# Substitutions in a nanobody against a toxin-antitoxin translational repressor

The target is the cytotoxic translational repressor of a toxin-antitoxin stability system from the Stenosarchaea group.

Target sequence: MVAGPKARAFIDLLPVKDQQIIVTTLDRLAAGPWPGKGGDKEKLVLPGGIISYRIHVGRRYTAFYTIDKEAKRVLVHFVMTIEQAHKKYGR

Starting nanobody (VHH), numbered sequentially along the chain: EVQLVESGGGVVQPGGSLRLSCAASGFIFGLYYLYWYRQAAGIERELIARIGPSGTTDYVDSVKGRFTISRDNSENTMYLQMNSLRAEDTGLYYCAAKRMRGFGEPPPSYWGQGTLVTVSS

Folding the sequences together gives this model.
């Protein structure tokens, strides 16, 4: 799992306990990035047909990521509050 | 001030075991990816093991099954259990740390001074 600069900048501004929850959740994501049971992960089709995914982190945050199958990598592009994610993506 | 201090190196015979420790201070330990590197004489420093904030681990093939990286976030300490040691495992062992990996795989931001492991008969 790797995190882009916007995701890192958002996380850095949070209380330490929230930072720990987010980084722990994202570290685990590489072992199981695909949506399945539990409903915490969801596939998204963005404008232009771009495939991405989201994961709810704790009760307050959403992370948006893509999966690079060839490199066997999870790329986390954004982290935001659930309210921000709902406003921007309806999620 | 960030400090990483390795300990536990020494002289062992082939087939023996050692446990290295890395005591960390000056940063929030639970947010960091932690690494063990080693450097044999005349060779560049090489990554051998990594452990993430949640405990996910990766190893290079040459140590898989023989070495185990672990972390104790309550003690701000990382460990490397080294079993079935071979002469080629001789070298300086460094701990290193980096907050969240960025795109690409840049070098760790913080480094210890190293602890010497010598495997000899």
């Amino acid at each position: 799992m790797v995190a882009g600069p916007k995701a890192r900048a958002f996380i850095d501004l949070l209380p330490v306990k929230d930072q720990q929850i987010i980084v722990t959740t994202l570290d685990r994501l590489a072992a199981g990035p695909w949506p399945g049971k539990g409903g915490d992960k969801e596939k998204l089709v963005l404008p232009g047909g771009i495939i991405s995914y989201r994961i709810h982190v704790g009760r307050r945050y959403t992370a948006f990521y893509t999966i690079d199958k060839e490199a066997k990598r999870v790329l986390v592009h954004f982290v935001m509050t659930i309210e921000q994610a709902h406003k921007k993506y309806g999620r | 001030e960030v400090q990483l201090v390795e300990s536990g190196g020494g002289v062992v015979q082939p087939g023996g075991s050692l446990r290295l420790s890395c005591a960390a201070s000056g940063f929030i330990f639970g947010l960091y990816y932690l690494y063990w590197y080693r450097q044999a004489a005349g060779i560049e420093r090489e990554l051998i093991a990594r452990i993430g904030p949640s405990g996910t681990t990766d190893y290079v093939d040459s140590v898989k099954g023989r070495f185990t990286i672990s972390r104790d976030n309550s003690e701000n300490t990382m460990y490397l259990q080294m079993n079935s040691l071979r002469a080629e495992d001789t070298g300086l062992y460094y701990c290193a740390a980096k907050r969240m990996r960025g795109f690409g795989e840049p070098p760790p931001s913080y480094w210890g001074q190293g602890t010497l492991v010598t495997v000899s008969s």

All structures and binding changes here are computed predictions, not experimental observations.

## M100->L and F103->L

With M100->L and F103->L, the binder's predicted affinity falls below that of the starting design, which remains the reference. In the original CDR3, M100 packs against target R8, I11 and V23, while F103 lies against target V2, A3, G4 and L75. The variant cannot be placed reliably on the target. Leucine may lack the reach of methionine or the flat face of phenylalanine, but the two effects are not separated.

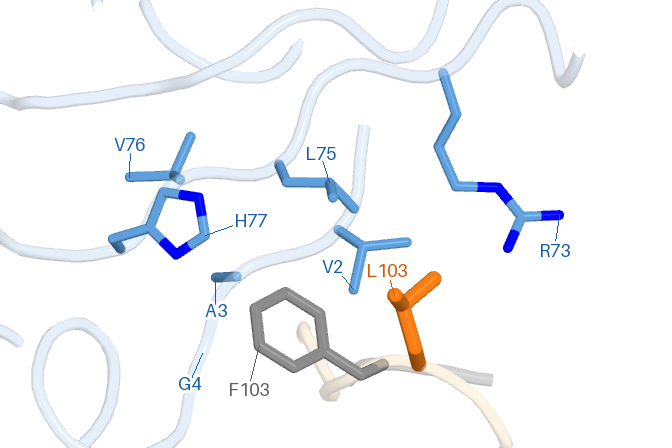
F103->L, with the old side chain gray, the new one orange and target residues, including V2, A3, G4 and L75, blue. Throughout, dashed lines are the polar contacts of just the one model drawn; the description keeps to bonds found in a majority of the models.

## S109->Y

Modelling S109->Y suggests poorer binding to the target. Binder S109, in CDR3, has no stable target contact, and the tyrosine variant has no dependable bound arrangement. The contacts do not explain the loss.

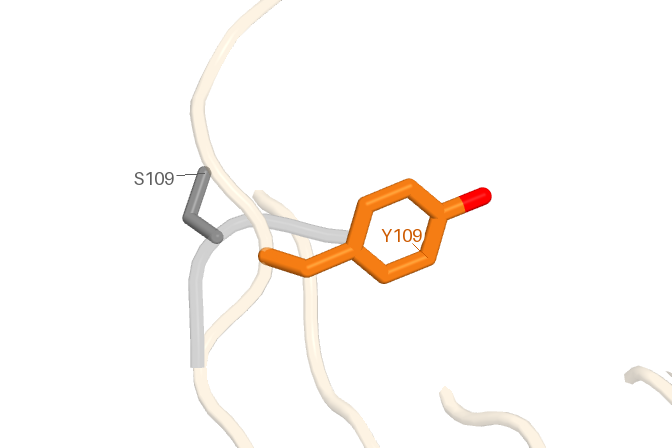
S109->Y laid onto the reference pose, with no target residue near enough to draw.

## I28->T and F103->Y

If the binder takes on I28->T and F103->Y, its engagement with the target is expected to improve. In CDR1, I28 packs against target V16, which the smaller threonine only grazes. Binder Y103 keeps the ring's contacts with target V2, G4 and L75, trades A3 for P5, and adds a hydrogen bond to H77. Binder R101 also comes near the like-charged target R73. The new hydroxyl at 103 may help, though neither substitution is tested alone. Both enter the reference.

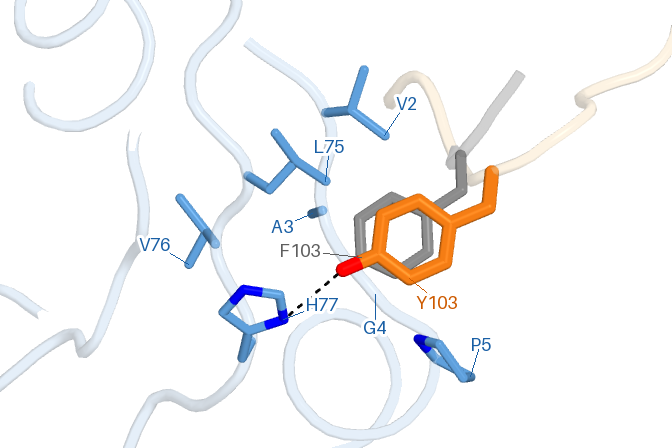
F103->Y beside target V2, G4, P5, L75 and H77.

## R99->M and R101->L

The variant carrying R99->M and R101->L has lower predicted affinity than the reference. In CDR3, R99 forms a salt bridge with target D12 and a hydrogen bond to Q19, while R101 rests on target V2 and pairs backbone to backbone with A3. Both replacements only skim the surface. Removing the positive charge near target R73 apparently cannot make up for these lost interactions.

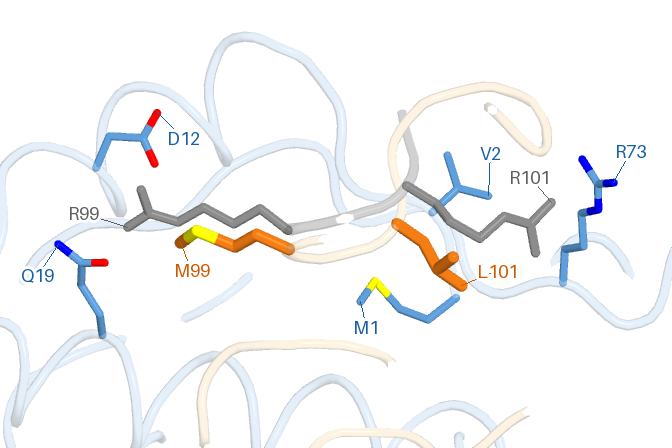
R99->M and R101->L with target M1, V2, D12, Q19 and R73.

## P53->Y and T56->Y

For P53->Y with T56->Y, predicted binding goes down. In CDR2, Y53 retains proline's packing against target V23 and D27 and adds a backbone hydrogen bond to D27. Binder Y56 reaches target A30 but gives up threonine's hydrogen bond to D27. Binder L31, Y33 and S54 lose packing against target V23, D27 and T24, respectively, suggesting that the added bulk unsettles a close fit.

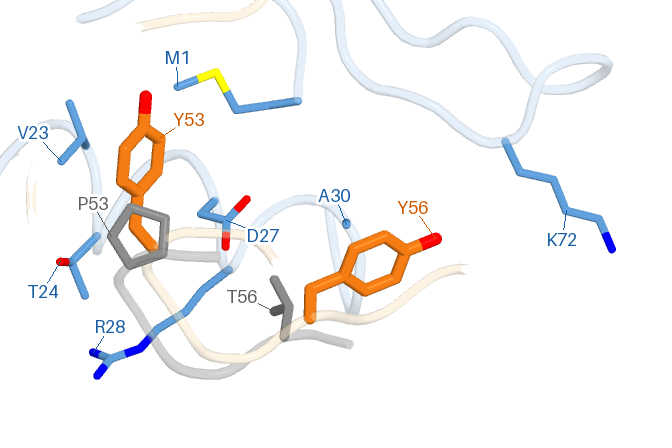
P53->Y and T56->Y near target V23, T24, D27 and A30.

## M100->W

With M100->W, the computed affinity of the binder rises. In the reference, binder M100 contacts target A3, R8 and I11. Tryptophan keeps these and also reaches V23, so its broad ring plausibly covers this largely nonpolar patch more fully. The gain comes although binder R101 loses its backbone bond to target A3 and binder Y103 leaves target G4. R101 also moves away from target R73. W100 is carried forward.

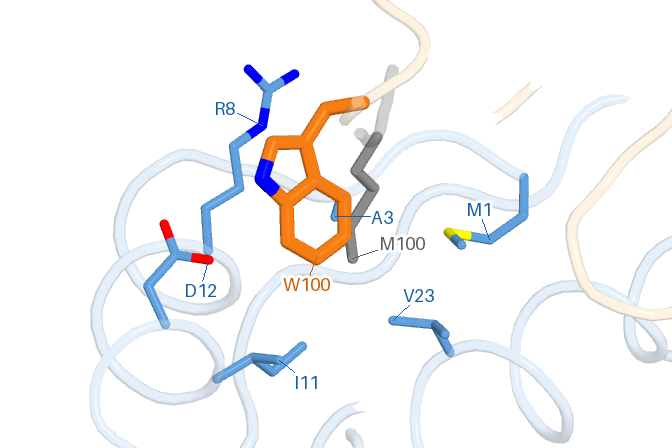
M100->W among target A3, R8, I11 and V23.

## T56->S and K98->E

Modelling T56->S with K98->E suggests better binding. Serine keeps a hydroxyl at binder position 56, and the hydrogen bond to target D27 persists. At CDR3 position 98, neither lysine nor glutamate touches the target consistently. The charge reversal could affect loop shape or longer-range electrostatics, but the contacts offer no explanation. The reference takes both substitutions.

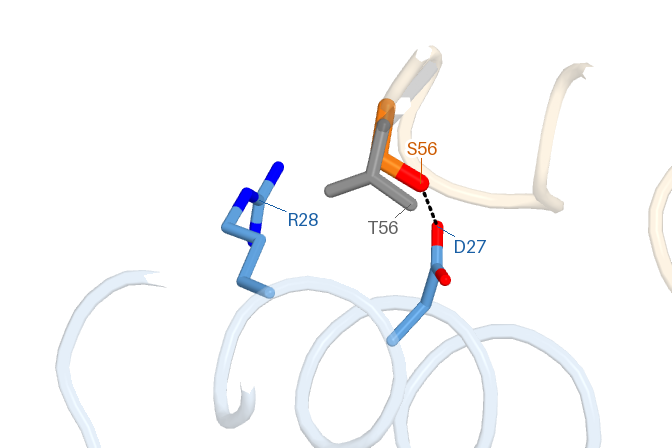
T56->S next to target D27 and R28.

## S54->K

If the binder takes on S54->K, its engagement is predicted to be severely impaired. In CDR2, S54 nestles against target T24, D27 and R28, and hydrogen-bonds to D27 through both backbone and side chain. The lysine variant yields no trustworthy complex. A positive charge might seem to suit an aspartate, but this spot probably needs a short polar group, and target R28 may repel the lysine.

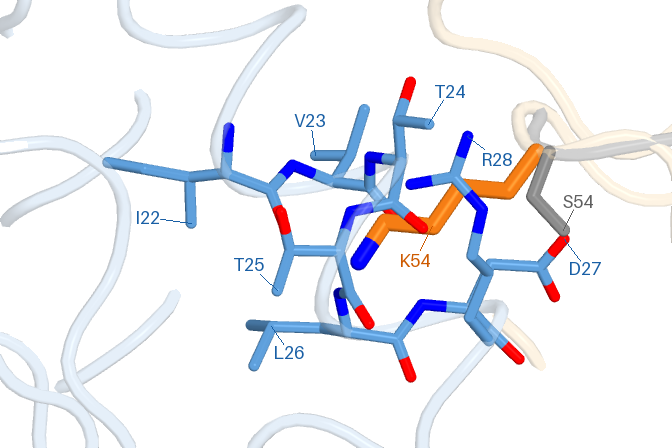
S54->K laid onto the reference pose, near target T24, D27 and R28.

## S56->H and R99->N

The variant with S56->H and R99->N shows decreased computed affinity relative to the reference. Binder H56 loses serine's hydrogen bond and merely brushes target D27, A30 and A31. The short, neutral N99 holds neither target D12 nor Q19. Binder R101 takes over the D12 salt bridge and binder T28 meets target Q20, but the backbone bonds from binder G30 to target Q20 and from R101 to target R8 disappear. The rearrangement seems to compensate only partly.

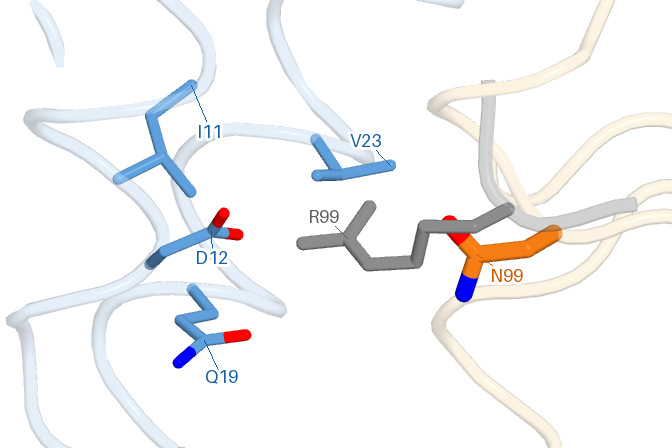
R99->N with target I11, D12, Q19 and V23.

## Y33->L and G55->R

For Y33->L with G55->R, predicted binding drops sharply. In CDR1, Y33 packs against target D27 and hydrogen-bonds to it, whereas leucine, lacking both ring and hydroxyl, makes no lasting contact. Binder position 55 only grazes D27, whether glycine or arginine. Binder W100 shifts from target A3 and R8 toward M1, L26 and D27, and binder G30 loses its bond to target Q20. The disturbance therefore appears to spread across the loops.

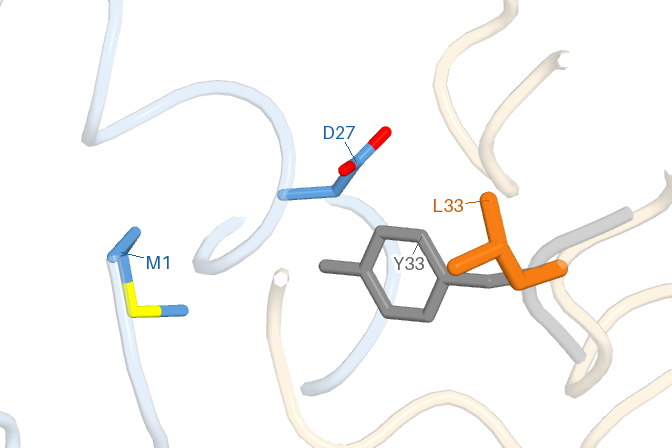
Y33->L beside target M1 and D27.

## P53->F

With P53->F, the modelled affinity falls steeply. Locally little seems lost, since F53 still lies against target V23 and D27 and adds a backbone hydrogen bond to D27. CDR1, however, loses the G30 bond to target Q20, the L31 packing against target V23 and the Y33 bond to target D27. As with tyrosine here, a large ring in place of compact, rigid proline seems to displace neighbouring contacts.

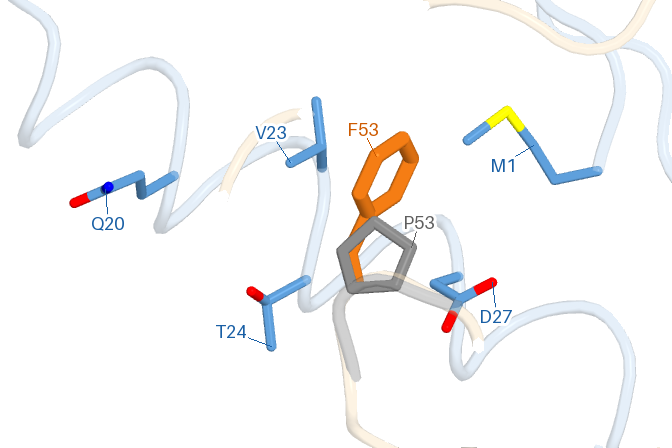
P53->F near target Q20, V23, T24 and D27.

## L31->Y and Y33->K

Modelling L31->Y with Y33->K suggests much poorer binding. In the reference, binder L31 sits against Q19, Q20 and V23 on a target helix, and binder Y33 holds D27 further along it. No reliable pose emerges for the variant. Tyrosine may crowd position 31, and flexible lysine may be a poor substitute for the ring at 33, but either could dominate.

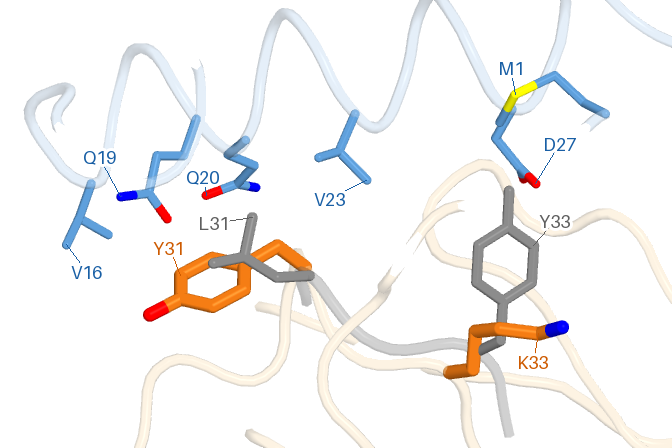
L31->Y and Y33->K with target Q19, Q20, V23 and D27.

## L31->A and Y32->F

If the binder takes on L31->A and Y32->F, its engagement is expected to weaken greatly. Alanine reduces leucine's packing against target Q19, Q20 and V23 to a faint touch on V23, although binder T28 gains contact with target V16. Binder position 32 has no persistent contact with either ring. Lost packing at 31 is a plausible cause, though an internal role for the Y32 hydroxyl cannot be excluded.

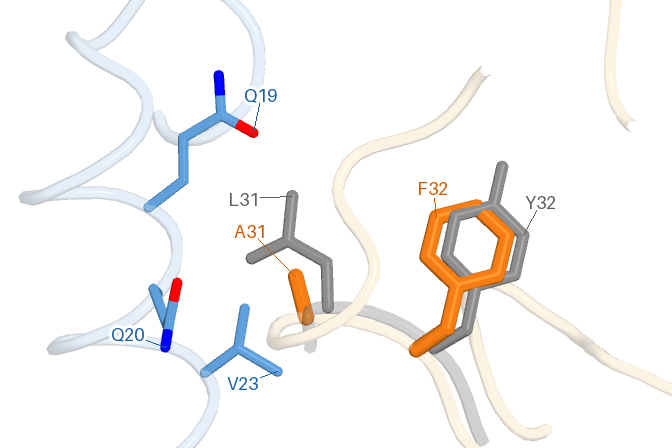
L31->A and Y32->F with target Q19, Q20 and V23.

## Y103->L

The Y103->L variant roughly matches the reference in predicted affinity. In the current reference, binder Y103 rests against target R73 and L75, without its earlier bond to H77. Leucine packs against target V2 and R73 instead. An aromatic ring thus appears dispensable in this background, provided some packing remains. The reference keeps Y103.

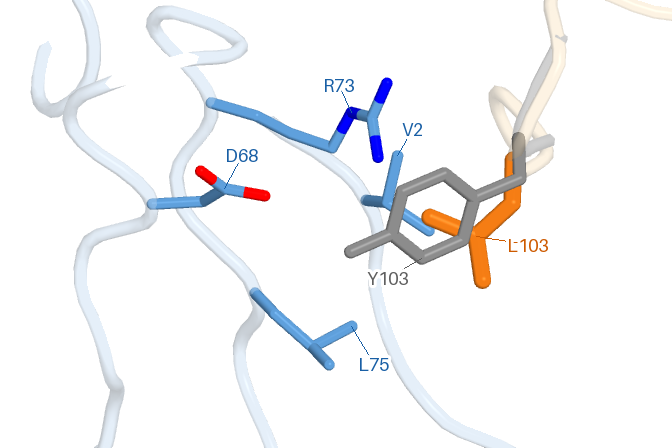
Y103->L among target V2, R73 and L75.

## R101->N and E105->I

For R101->N with E105->I, computed binding goes down. Binder N101 removes a like charge near target R73, but only packs against target R8, where R101 makes a backbone hydrogen bond. Binder I105 loses glutamate's light touch on R73, and perhaps some charge attraction with it. The bond from binder G30 to target Q20 also goes. Together these losses seem to outweigh any relief of repulsion.

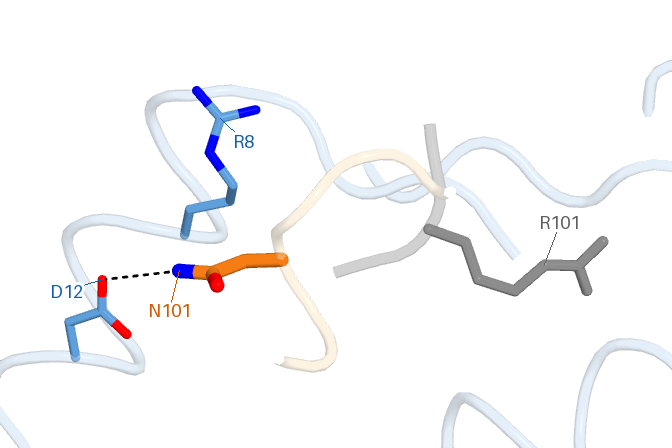
R101->N near target R8 and D12, with the old binder laid onto the new pose.

## W100->L and R101->K

With W100->L and R101->K, the binder's predicted affinity declines. L100 keeps target A3 and V23 and picks up M1, but loses R8 and I11. Binder K101 makes its backbone bond with target A3 instead of R8. Binder Y103 regains target G4, P5 and the H77 hydrogen bond without rescuing the variant. This fits a preference for a large side chain at 100, though K101 may contribute.

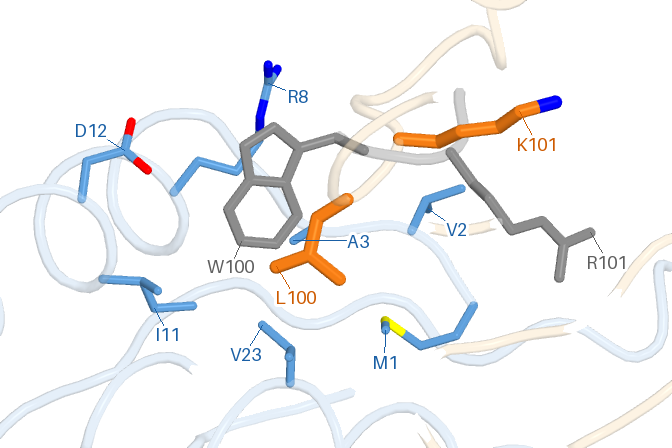
W100->L and R101->K with target M1, A3, R8, I11 and V23.

## G55->R and R99->Y

Modelling G55->R with R99->Y points to far weaker binding. Binder R55 again makes only glancing contact with target D27. Binder Y99 hydrogen-bonds to target D12 but loses the salt bridge and the bond to Q19, while binder R101 loses its backbone bond to target R8. Lost charge pairing is a reasonable explanation, yet both variants containing R55 fare very poorly, so it may carry its own cost.

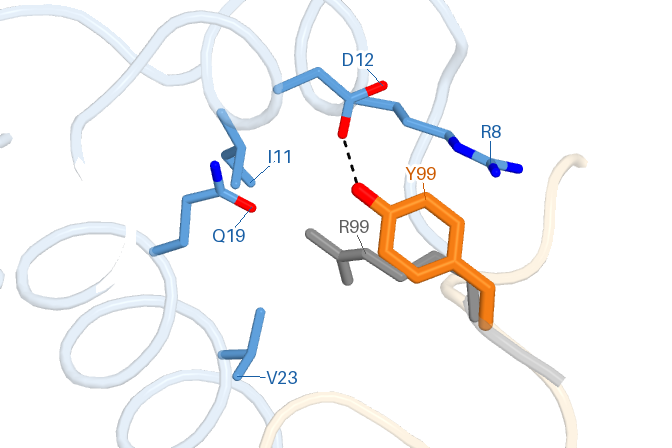
R99->Y beside target R8, D12 and Q19.

## Final design

The best design combines I28->T, T56->S, K98->E, M100->W and F103->Y. It is predicted to bind far better than the starting nanobody, and its interface is modelled with confidence.

Final sequence: EVQLVESGGGVVQPGGSLRLSCAASGFTFGLYYLYWYRQAAGIERELIARIGPSGSTDYVDSVKGRFTISRDNSENTMYLQMNSLRAEDTGLYYCAAERWRGYGEPPPSYWGQGTLVTVSS

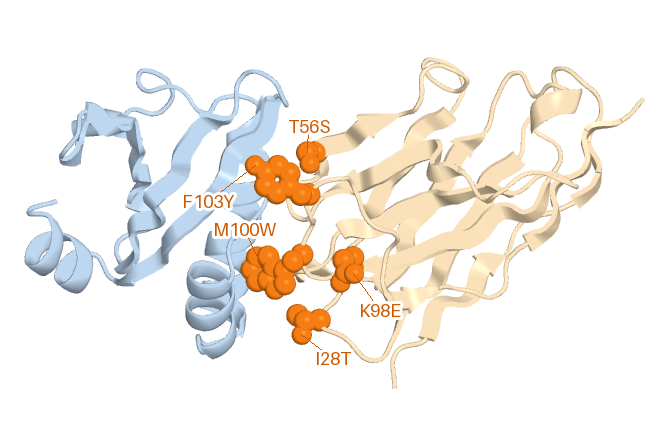
The final complex, with the target pale blue, the binder pale orange and side chains that differ from the start as orange spheres.

## What this target wants from a binder

The predictions favor hydroxyl groups around target D27: tyrosine at binder position 33 and small side chains at 54 and 56, with compact proline at 53. Along the same target helix, they favor a medium-sized hydrophobic residue, binder L31, against Q19, Q20 and V23, with the backbone of binder G30 bonding to Q20.

In CDR3, they favor arginine at 99 to engage target D12 and Q19, and tryptophan at 100 to span target A3, R8, I11 and V23. W100 is the only gain traced to a single substitution. Binder R101 is worth keeping despite the nearby target R73, although its replacements are all tested in pairs. Position 103 accepts tyrosine or leucine in the final background.

The predictions disfavor aromatic rings at binder 53 and lysine at 54. On the less direct evidence of paired substitutions, they also disfavor arginine at 55, rings at 56, neutral residues at 99, leucine at 100 and replacing L31 or Y33. Tyrosine at 109 is also disfavored, for reasons the contacts do not show. A new local contact is unlikely to raise predicted affinity if it costs the neighbouring loops their hold on the target helix.